# Editing a nanobody against a KOW domain-containing protein

The target is a KOW domain-containing protein from Calditrichota: MNWFALYTRPRHEKKVYDQLVQKKVETFLPLIERVHQWKDRKKRVSTPLFTSYVFIKIELKDRYYSLQTHGVVRLVSFGGKPATIPDWQIEQLKQVIEHPETVKLEHYLREGDWVQVIDGPFRNIKGRLKELRGETRVVINIDGIYQSASFVIDKSLVEKTDAVENNSR

The starting nanobody, numbered sequentially along its chain: QVQLVESGGGLVQAGGTLKLSCAASGSISSFYSMAWYRQAPGKQRELVASINSNGNTYYADSVKGRFTISKDNAENTLYLRMNSLKPEDTAVYYCKASRWRGYYLERYWGQGTQVTVSS

Modelled complex:
Amino acid sequence: MNWFALYTRPRHEKKVYDQLVQKKVETFLPLIERVHQWKDRKKRVSTPLFTSYVFIKIELKDRYYSLQTHGVVRLVSFGGKPATIPDWQIEQLKQVIEHPETVKLEHYLREGDWVQVIDGPFRNIKGRLKELRGETRVVINIDGIYQSASFVIDKSLVEKTDAVENNSR
Amino acid sequence: QVQLVESGGGLVQAGGTLKLSCAASGSISSFYSMAWYRQAPGKQRELVASINSNGNTYYADSVKGRFTISKDNAENTLYLRMNSLKPEDTAVYYCKASRWRGYYLERYWGQGTQVTVSS
């Protein structure tokens, strides 16, 4: 069983999730919780971090069971082959969205030092270092969608590490 | 729907030991993560220690080597054993738990317990 991404119709991520869970498909929909200032109080709003993506863990031969779900457009593929997502990337994403305050959507990053977070709530996360105008971020790539999430980190809390072994391009 | 109740705080002299408990109204084995936070007067709430569902722990540098987080799934209780306490450990200590309910990450907080370390 491997992780894959489904591309959904706009604003169908939660509907697709609910149907897949009802069908007993292992499913993950990363939401980001934001606090919005409204009048006399703050309101918490949760929206998909990766718009129009829902992640599923399946045997590839069984993919049509998931694809028949209303609101699913396709299984994400590159070069005509369904793109797998390493389990550790899904687990890192779960850890990241637990602390959503600085989380941003990013383009997939192929450059920058590989680092590991050595302390703090993001401890053990491996990603690429991105520095811009005095801000340090760690970027965690999600292979199956060619998108990433990033979060702010103090540079003293990261150290250089060896690249995580992946399939070459 | 899940209630967290902290206990075990109090006044202690520097160098002393306390053990904080956080009793949950339901099974803690369902939580993705549990943590202790603290807030000193005039400061922001800070993460002290955490334990996730795979057993990985984290400790803030200021408490590493002195504090130990643990949980007892049978008693549905999270613990923080605090050794070698210092005046700068004085704060209200809060228990936090998170779990997945469908696609929502639910977060629960306790009411806090006061820890005061005198010199």
């Amino acid at each position: 069983m491997n992780w894959f991404a489904l591309y959904t119709r706009p604003r169908h991520e939660k509907k697709v999730y609910d149907q897949l869970v009802q069908k007993k498909v292992e499913t993950f929909l990363p939401l980001i919780e934001r606090v919005h200032q409204w009048k006399d109080r703050k309101k918490r709003v949760s929206t998909p971090l990766f718009t129009s993506y829902v992640f599923i863990k399946i045997e590839l031969k069984d993919r049509y069971y998931s694809l028949q779900t209303h609101g699913v457009v396709r299984l994400v593929s590159f070069g005509g082959k369904p793109a797998t997502i390493p389990d550790w990337q899904i687990e890192q994403l779960k850890q990241v969205i637990e602390h959503p305050e600085t989380v941003k959507l990013e383009h997939y990053l192929r450059e920058g030092d590989w680092v590991q977070v050595i302390d703090g709530p993001f401890r053990n996360i491996k990603g690429r270092l991105k520095e811009l105008r005095g801000e340090t971020r760690v970027v965690i790539n999600i292979d199956g969608i060619y998108q990433s999430a990033s979060f702010v980190i103090d540079k003293s809390l990261v150290e250089k590490t060896d690249a995580v072994e992946n399939n070459s391009r | 729907q899940v209630q967290l109740v902290e206990s075990g705080g109090g006044l202690v002299q520097a160098g002393g030991t306390l053990k904080l408990s956080c009793a949950a109204s339901g099974s803690i084995s369902s939580f993705y993560s549990m943590a202790w936070y603290r807030q000193a007067p005039g400061k922001q709430r800070e993460l002290v220690a955490s334990i996730n569902s795979n057993g990985n722990t984290y400790y803030a540098d200021s408490v590493k080597g002195r504090f130990t987080i643990s949980k007892d799934n049978a008693e549905n209780t999270l613990y923080l054993r605090m050794n070698s306490l210092k005046p700068e450990d004085t704060a209200v200590y809060y228990c936090k738990a998170s779990r997945w309910r469908g696609y929502y990450l639910e977060r629960y907080w306790g009411q806090g317990t006061q820890v005061t370390v005198s010199s």

All structures and binding outcomes here are computed estimates, and none has been measured.

## CDR2 and the CDR3 tip

The first mutant changes the binder's Thr57 to Asp and Leu105 to Lys. Thr57, in CDR2, has no steady contact, while Leu105, in CDR3, packs on the target's Glu98. Predicted binding is far weaker than for the starting design, which remains the parent. No reliable bound structure emerges. Lysine might seem a natural partner for glutamate, but either new charge could be responsible.

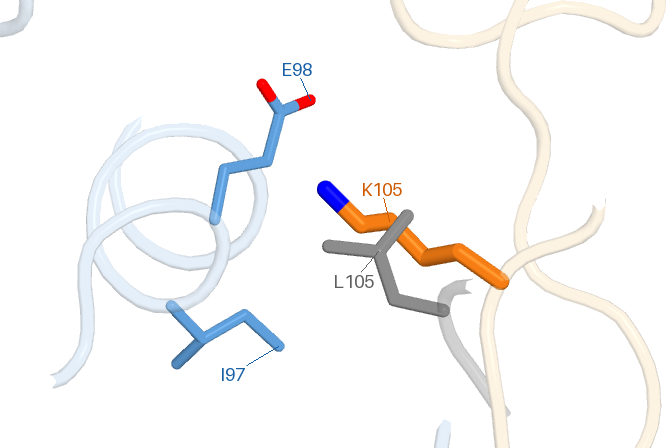
Leu105 to Lys near target Ile97 and Glu98, with the old side chain gray, the new one orange and target residues blue. Here and below, any dashes link polar atoms that lie close in one sampled model; the discussion ignores those that don't recur across predictions.

Next comes Gly102 to Ser, at a CDR3 residue whose backbone hydrogen-bonds to the target's Tyr17. The edit seems to diminish predicted affinity and is dropped. The model cannot place this mutant confidently. Glycine allows backbone angles that other residues resist, and the loop may need that freedom.

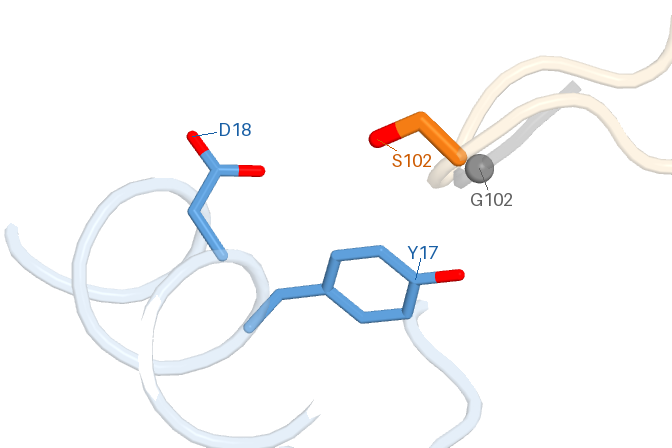
Gly102 to Ser near target Tyr17 and Asp18.

Thr57 to Trp puts a large aromatic ring at the idle CDR2 position. In silico, this should raise affinity greatly, and the mutant becomes the parent. Trp57 packs on the target's Arg123 and hydrogen-bonds to it through its own backbone. The neighboring binder residue, Asn56, now hydrogen-bonds to the target's Asn124 and the backbone of Arg123. An indole offers arginine a broad surface to lie against, which probably steadies this stretch of loop.

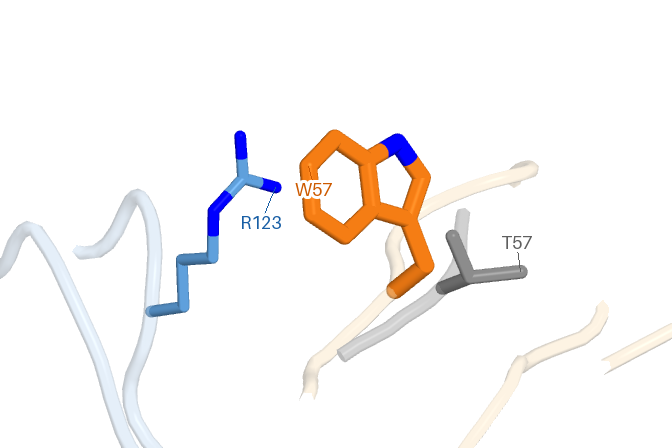
Thr57 to Trp beside target Arg123.

Tyr103 to Trp enlarges a CDR3 ring that packs on the target's Lys14, Tyr17, Leu29 and Leu31. With this edit, predicted affinity falls steeply, so the parent stays. There is no trustworthy complex to inspect, but the bulkier ring may simply not fit among those residues.

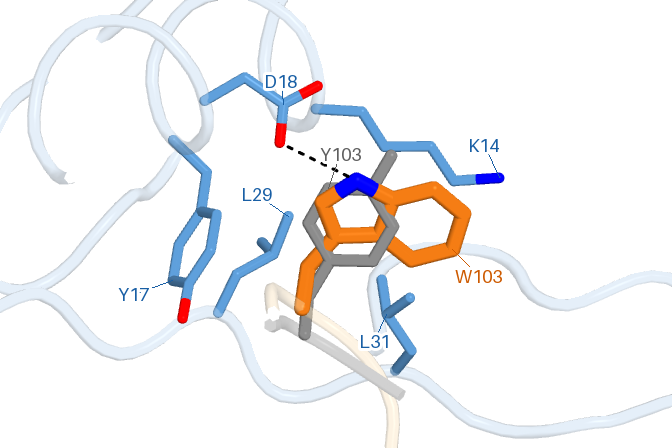
Tyr103 to Trp among target Lys14, Tyr17, Asp18, Leu29 and Leu31.

## The interface tyrosines

One mutant pairs Tyr32 to His with Tyr104 to Phe. In the parent, CDR1's Tyr32 packs on the target's Lys94, Gln95 and Glu98 and hydrogen-bonds to the Gln95 backbone. CDR3's Tyr104 hydrogen-bonds to target Lys14 and packs on Leu31 and Ser46. Computed binding is much weaker than the parent's, and both edits are discarded. The binding mode becomes uncertain. Each edit removes a bonding hydroxyl, so either could be costly.

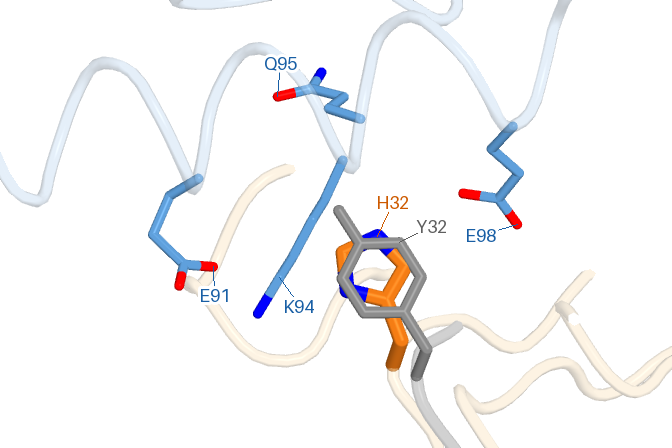
Tyr32 to His near target Glu91, Lys94, Gln95 and Glu98.

Tyr58 to Gly comes with Lys96 to Arg. Tyr58, in CDR2, rests on the target's Asp119 and Gly120, while Lys96, at the base of CDR3, has no lasting contact. The pair seems to enhance predicted affinity, and both edits join the parent.

Arg96 forms a salt bridge with target Glu98. Gly58 only grazes the target, but the binder's Tyr59 now hydrogen-bonds through its backbone to Asp119 and the Gly120 backbone. In the framework, Lys64 reaches Asp119, and Asp61 no longer sits near that like charge. Removing the ring may let the backbones approach, though the salt bridge could also explain the gain.

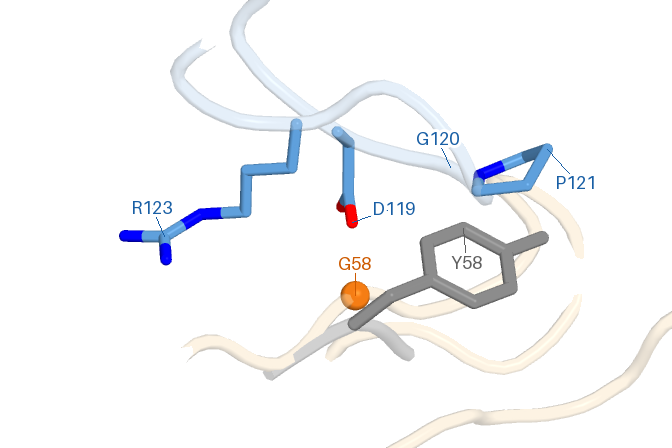
Tyr58 to Gly beside target Asp119, Gly120, Pro121 and Arg123.

## Around the target's Arg123 and Glu98

Asn56 to Met replaces a CDR2 amide that hydrogen-bonds to the target's Asn124 and to both the side chain and backbone of Arg123. In silico, this should lower affinity sharply, and Asn56 stays. Met56 packs on Asn124 but cannot reproduce those bonds. The binder also loses Trp57's packing on Arg123 and a salt bridge from Lys64 to Asp119, suggesting that the amide positions its neighbors.

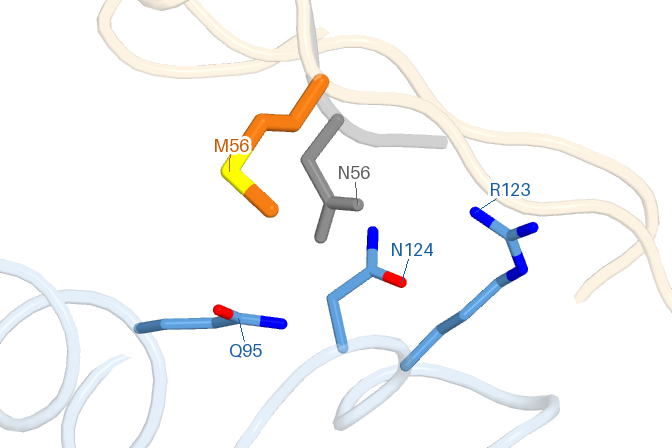
Asn56 to Met near target Gln95, Arg123 and Asn124.

Ser33 to Gly removes a CDR1 hydroxyl that bonds to target Glu98, while Trp57 to Thr removes the ring lying on Arg123. With both edits, modelled affinity drops a long way, and neither is kept. Gly33 hardly reaches Glu98. Thr57 keeps the backbone bond to Arg123 but not the packing, and the binder's Asn56 loses its hydrogen bonds. This mutant alone cannot apportion the cost.

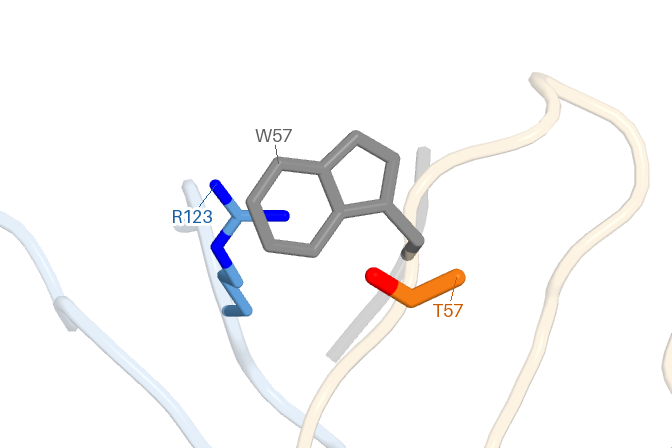
Trp57 to Thr, paired with Ser33 to Gly, shown beside target Arg123.

Ser33 to Tyr is tried with Arg107 to His. Ser33 bonds to target Glu98, and CDR3's Arg107 forms a salt bridge with target Glu33 and a hydrogen bond to the Glu98 backbone. Binding is predicted to be far weaker, leaving the parent unchanged. No convincing complex forms in the model. Tyrosine may crowd serine's small space, and histidine lacks arginine's reach and dependable charge.

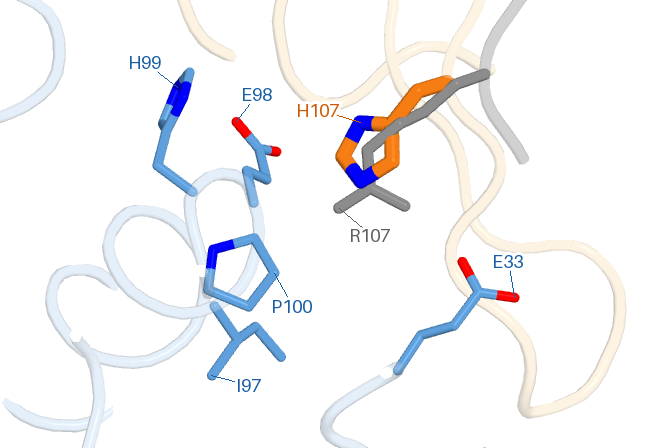
Arg107 to His near target Glu33, Ile97, Glu98, His99 and Pro100.

Another mutant combines Tyr104 to Phe with Arg107 to Ala, removing the groups that bond to the target's Lys14, Glu33 and Glu98 backbone. This seems to diminish predicted affinity severely, so both are rejected. Phe104 merely brushes target Ser46, and Ala107 has no steady contact. The lost polar links are a likely cause, though their separate worth is unknown.

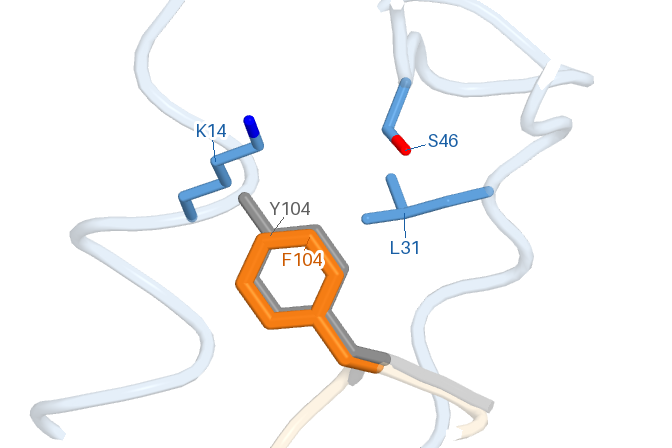
Tyr104 to Phe near target Lys14, Leu31 and Ser46.

## Along CDR2

Asn52 to Gly trims a binder residue that only lightly touches the target's Gln95 and Glu98. In silico, affinity should decline, and the parent keeps Asn52. Gly52 makes no steady contact. So small a change in contacts hardly explains the result; perhaps glycine loosens the loop.

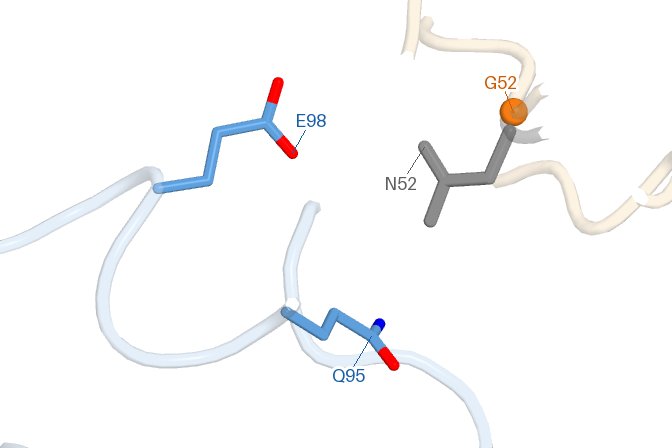
Asn52 to Gly near target Gln95 and Glu98.

Trp57 to Thr now appears alone, again replacing the ring that packs on target Arg123. With this edit, computed affinity falls heavily, and Trp57 is retained. Threonine's backbone still bonds to Arg123, but the packing disappears, along with binder Asn56's hydrogen bonds to Arg123 and Asn124. The reversal is thus costly even with Ser33 intact, which supports the idea that the ring holds Asn56 in place.

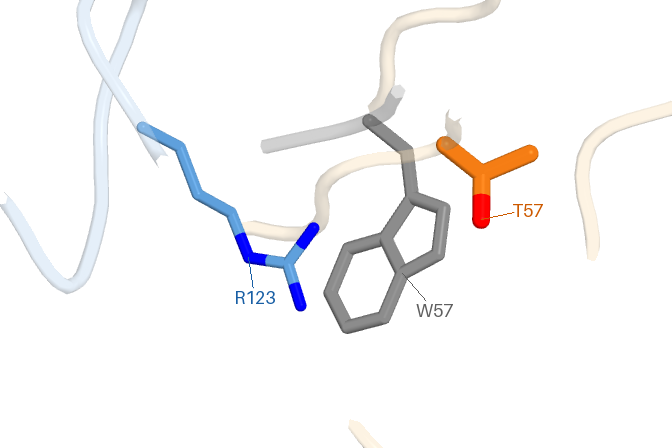
Trp57 to Thr as a single edit, beside target Arg123.

Asn56 to Ser swaps the amide bonding to target Arg123 and Asn124 for a shorter polar group. This mutant's predicted binding is far below the parent's, and it is set aside. Ser56 only skims target Gln95, Arg123 and Asn124, and the binder's Tyr59 loses its backbone bond to Gly120. Taken with methionine, this suggests that the site needs both asparagine's reach and its ability to donate and accept hydrogen bonds.

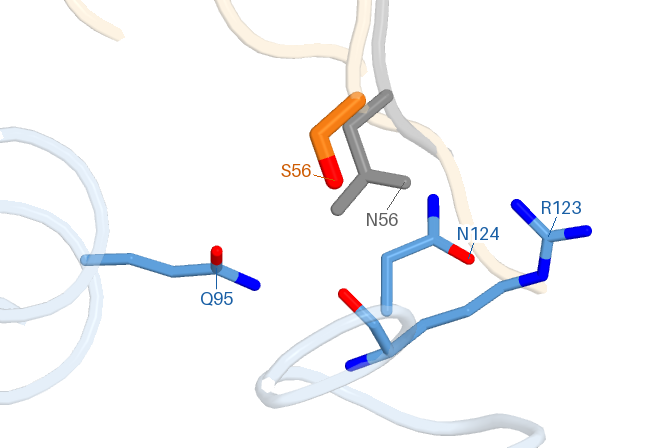
Asn56 to Ser near target Gln95, Arg123 and Asn124.

## The target's Asp119 loop and Leu29 patch

Tyr59 to Phe is paired with Arg107 to Pro. Tyr59's backbone bonds to target Asp119 and Gly120, while Arg107 links to Glu33 and Glu98. Together they seem to reduce predicted affinity drastically, and neither is adopted. The model finds no dependable placement. Phenylalanine could preserve backbone bonds, whereas proline removes a charge and constrains the chain, so Pro107 is the likelier, though unproven, cause.

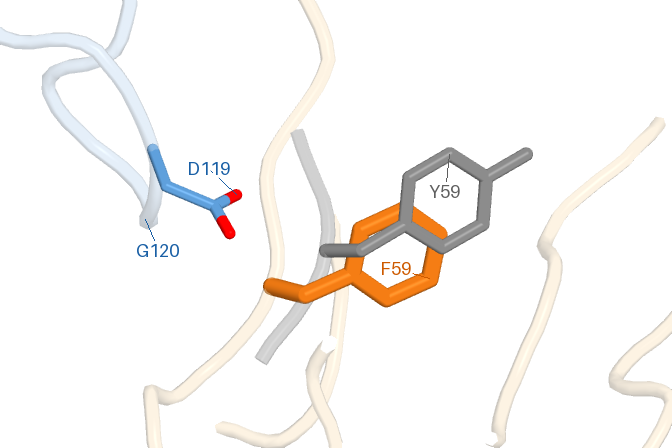
Tyr59 to Phe, paired with Arg107 to Pro, shown beside target Asp119 and Gly120.

Ser50 to Leu arrives with Tyr103 to Pro. Ser50, in CDR2, scarcely touches the target's Pro121, and Tyr103 lies against Lys14, Tyr17, Leu29 and Leu31. In silico, the pair should raise affinity, and this mutant becomes the parent.

Leu50 packs on Pro121, a good match of nonpolar surfaces. Pro103 still packs on Tyr17, Leu29 and Leu31, while the binder's Tyr104 takes over the packing on Lys14. The patch apparently does not require an aromatic ring, and proline may stiffen CDR3 in a useful shape. Either edit could supply the gain.

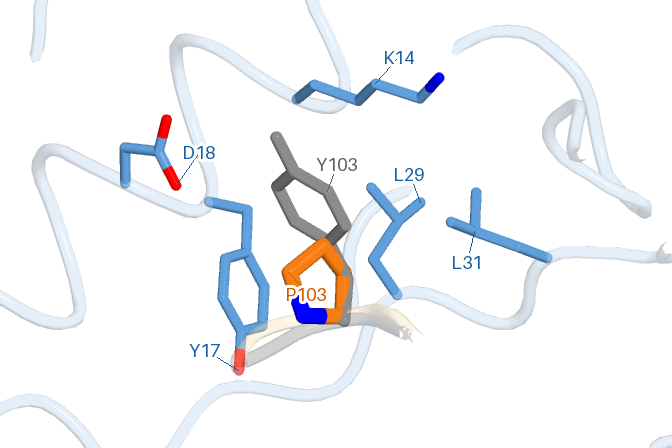
Tyr103 to Pro among target Lys14, Tyr17, Asp18, Leu29 and Leu31.

Tyr59 to Phe returns alongside Pro103 to Val. Tyr59 bonds through its backbone to target Asp119 and Gly120, and Pro103 sits on Tyr17, Leu29 and Leu31. With these edits, predicted affinity falls a great deal, so the parent stands. Both new residues keep those contacts, although binder Tyr104 stops packing on Lys14. The contacts explain little of so large a drop; proline's rigidity or the Tyr59 hydroxyl may matter.

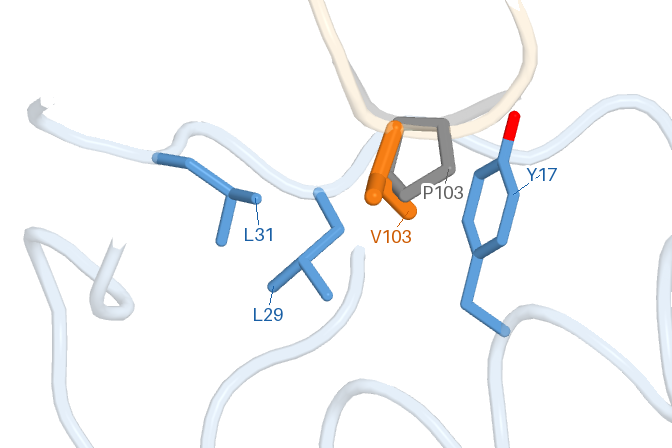
Pro103 to Val against target Tyr17, Leu29 and Leu31.

## What this target wants

The best design carries Ser50 to Leu, Thr57 to Trp, Tyr58 to Gly, Lys96 to Arg and Tyr103 to Pro. Its interface is modelled confidently, and its predicted binding is far stronger than at the start.

Its sequence is: QVQLVESGGGLVQAGGTLKLSCAASGSISSFYSMAWYRQAPGKQRELVALINSNGNWGYADSVKGRFTISKDNAENTLYLRMNSLKPEDTAVYYCRASRWRGPYLERYWGQGTQVTVSS

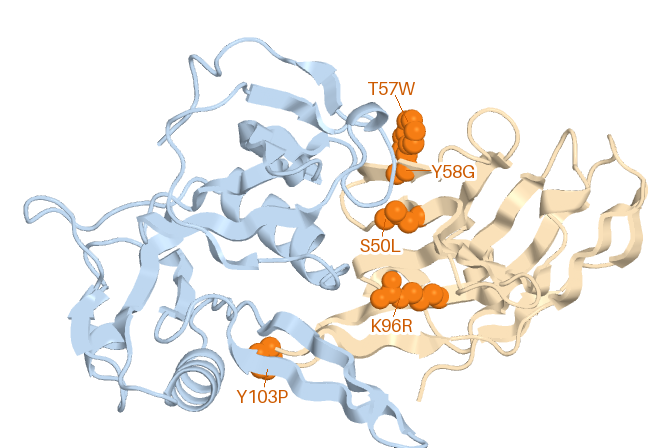
The final complex, with the target pale blue, the binder pale orange and side chains that differ from the start as orange spheres.

In CDR2, the predictions most clearly favor tryptophan at 57 against the target's Arg123, with asparagine at 56 bonding to Arg123 and Asn124. They also favor nonpolar Leu50 on target Pro121 and tiny Gly58, beside Tyr59's backbone bonds and Lys64's salt bridge to Asp119. The evidence for Leu50 and Gly58 comes only from paired edits.

Target Glu98 is surrounded by the binder's Tyr32, Ser33, Ser98, Leu105 and Arg107, a mix of packing and hydrogen-bonding groups. Arg96 is retained, though its salt bridge is not among the final model's steady contacts. Elsewhere in CDR3, the favored design has Trp100 on target Phe28, Lys94 and Ile97, flexible Gly102 and compact Pro103 at Tyr17, Tyr104's hydroxyl at Lys14, and Arg107's positive charge at Glu33.

The predictions argue against glycine at 52, methionine or serine at 56, threonine at 57, serine at 102 and tryptophan at 103. Every mutant that replaces the binder's Tyr32, Ser33, Tyr59, Tyr104, Leu105 or Arg107 also fares far worse in the models, but always with a second edit, so those warnings are less specific.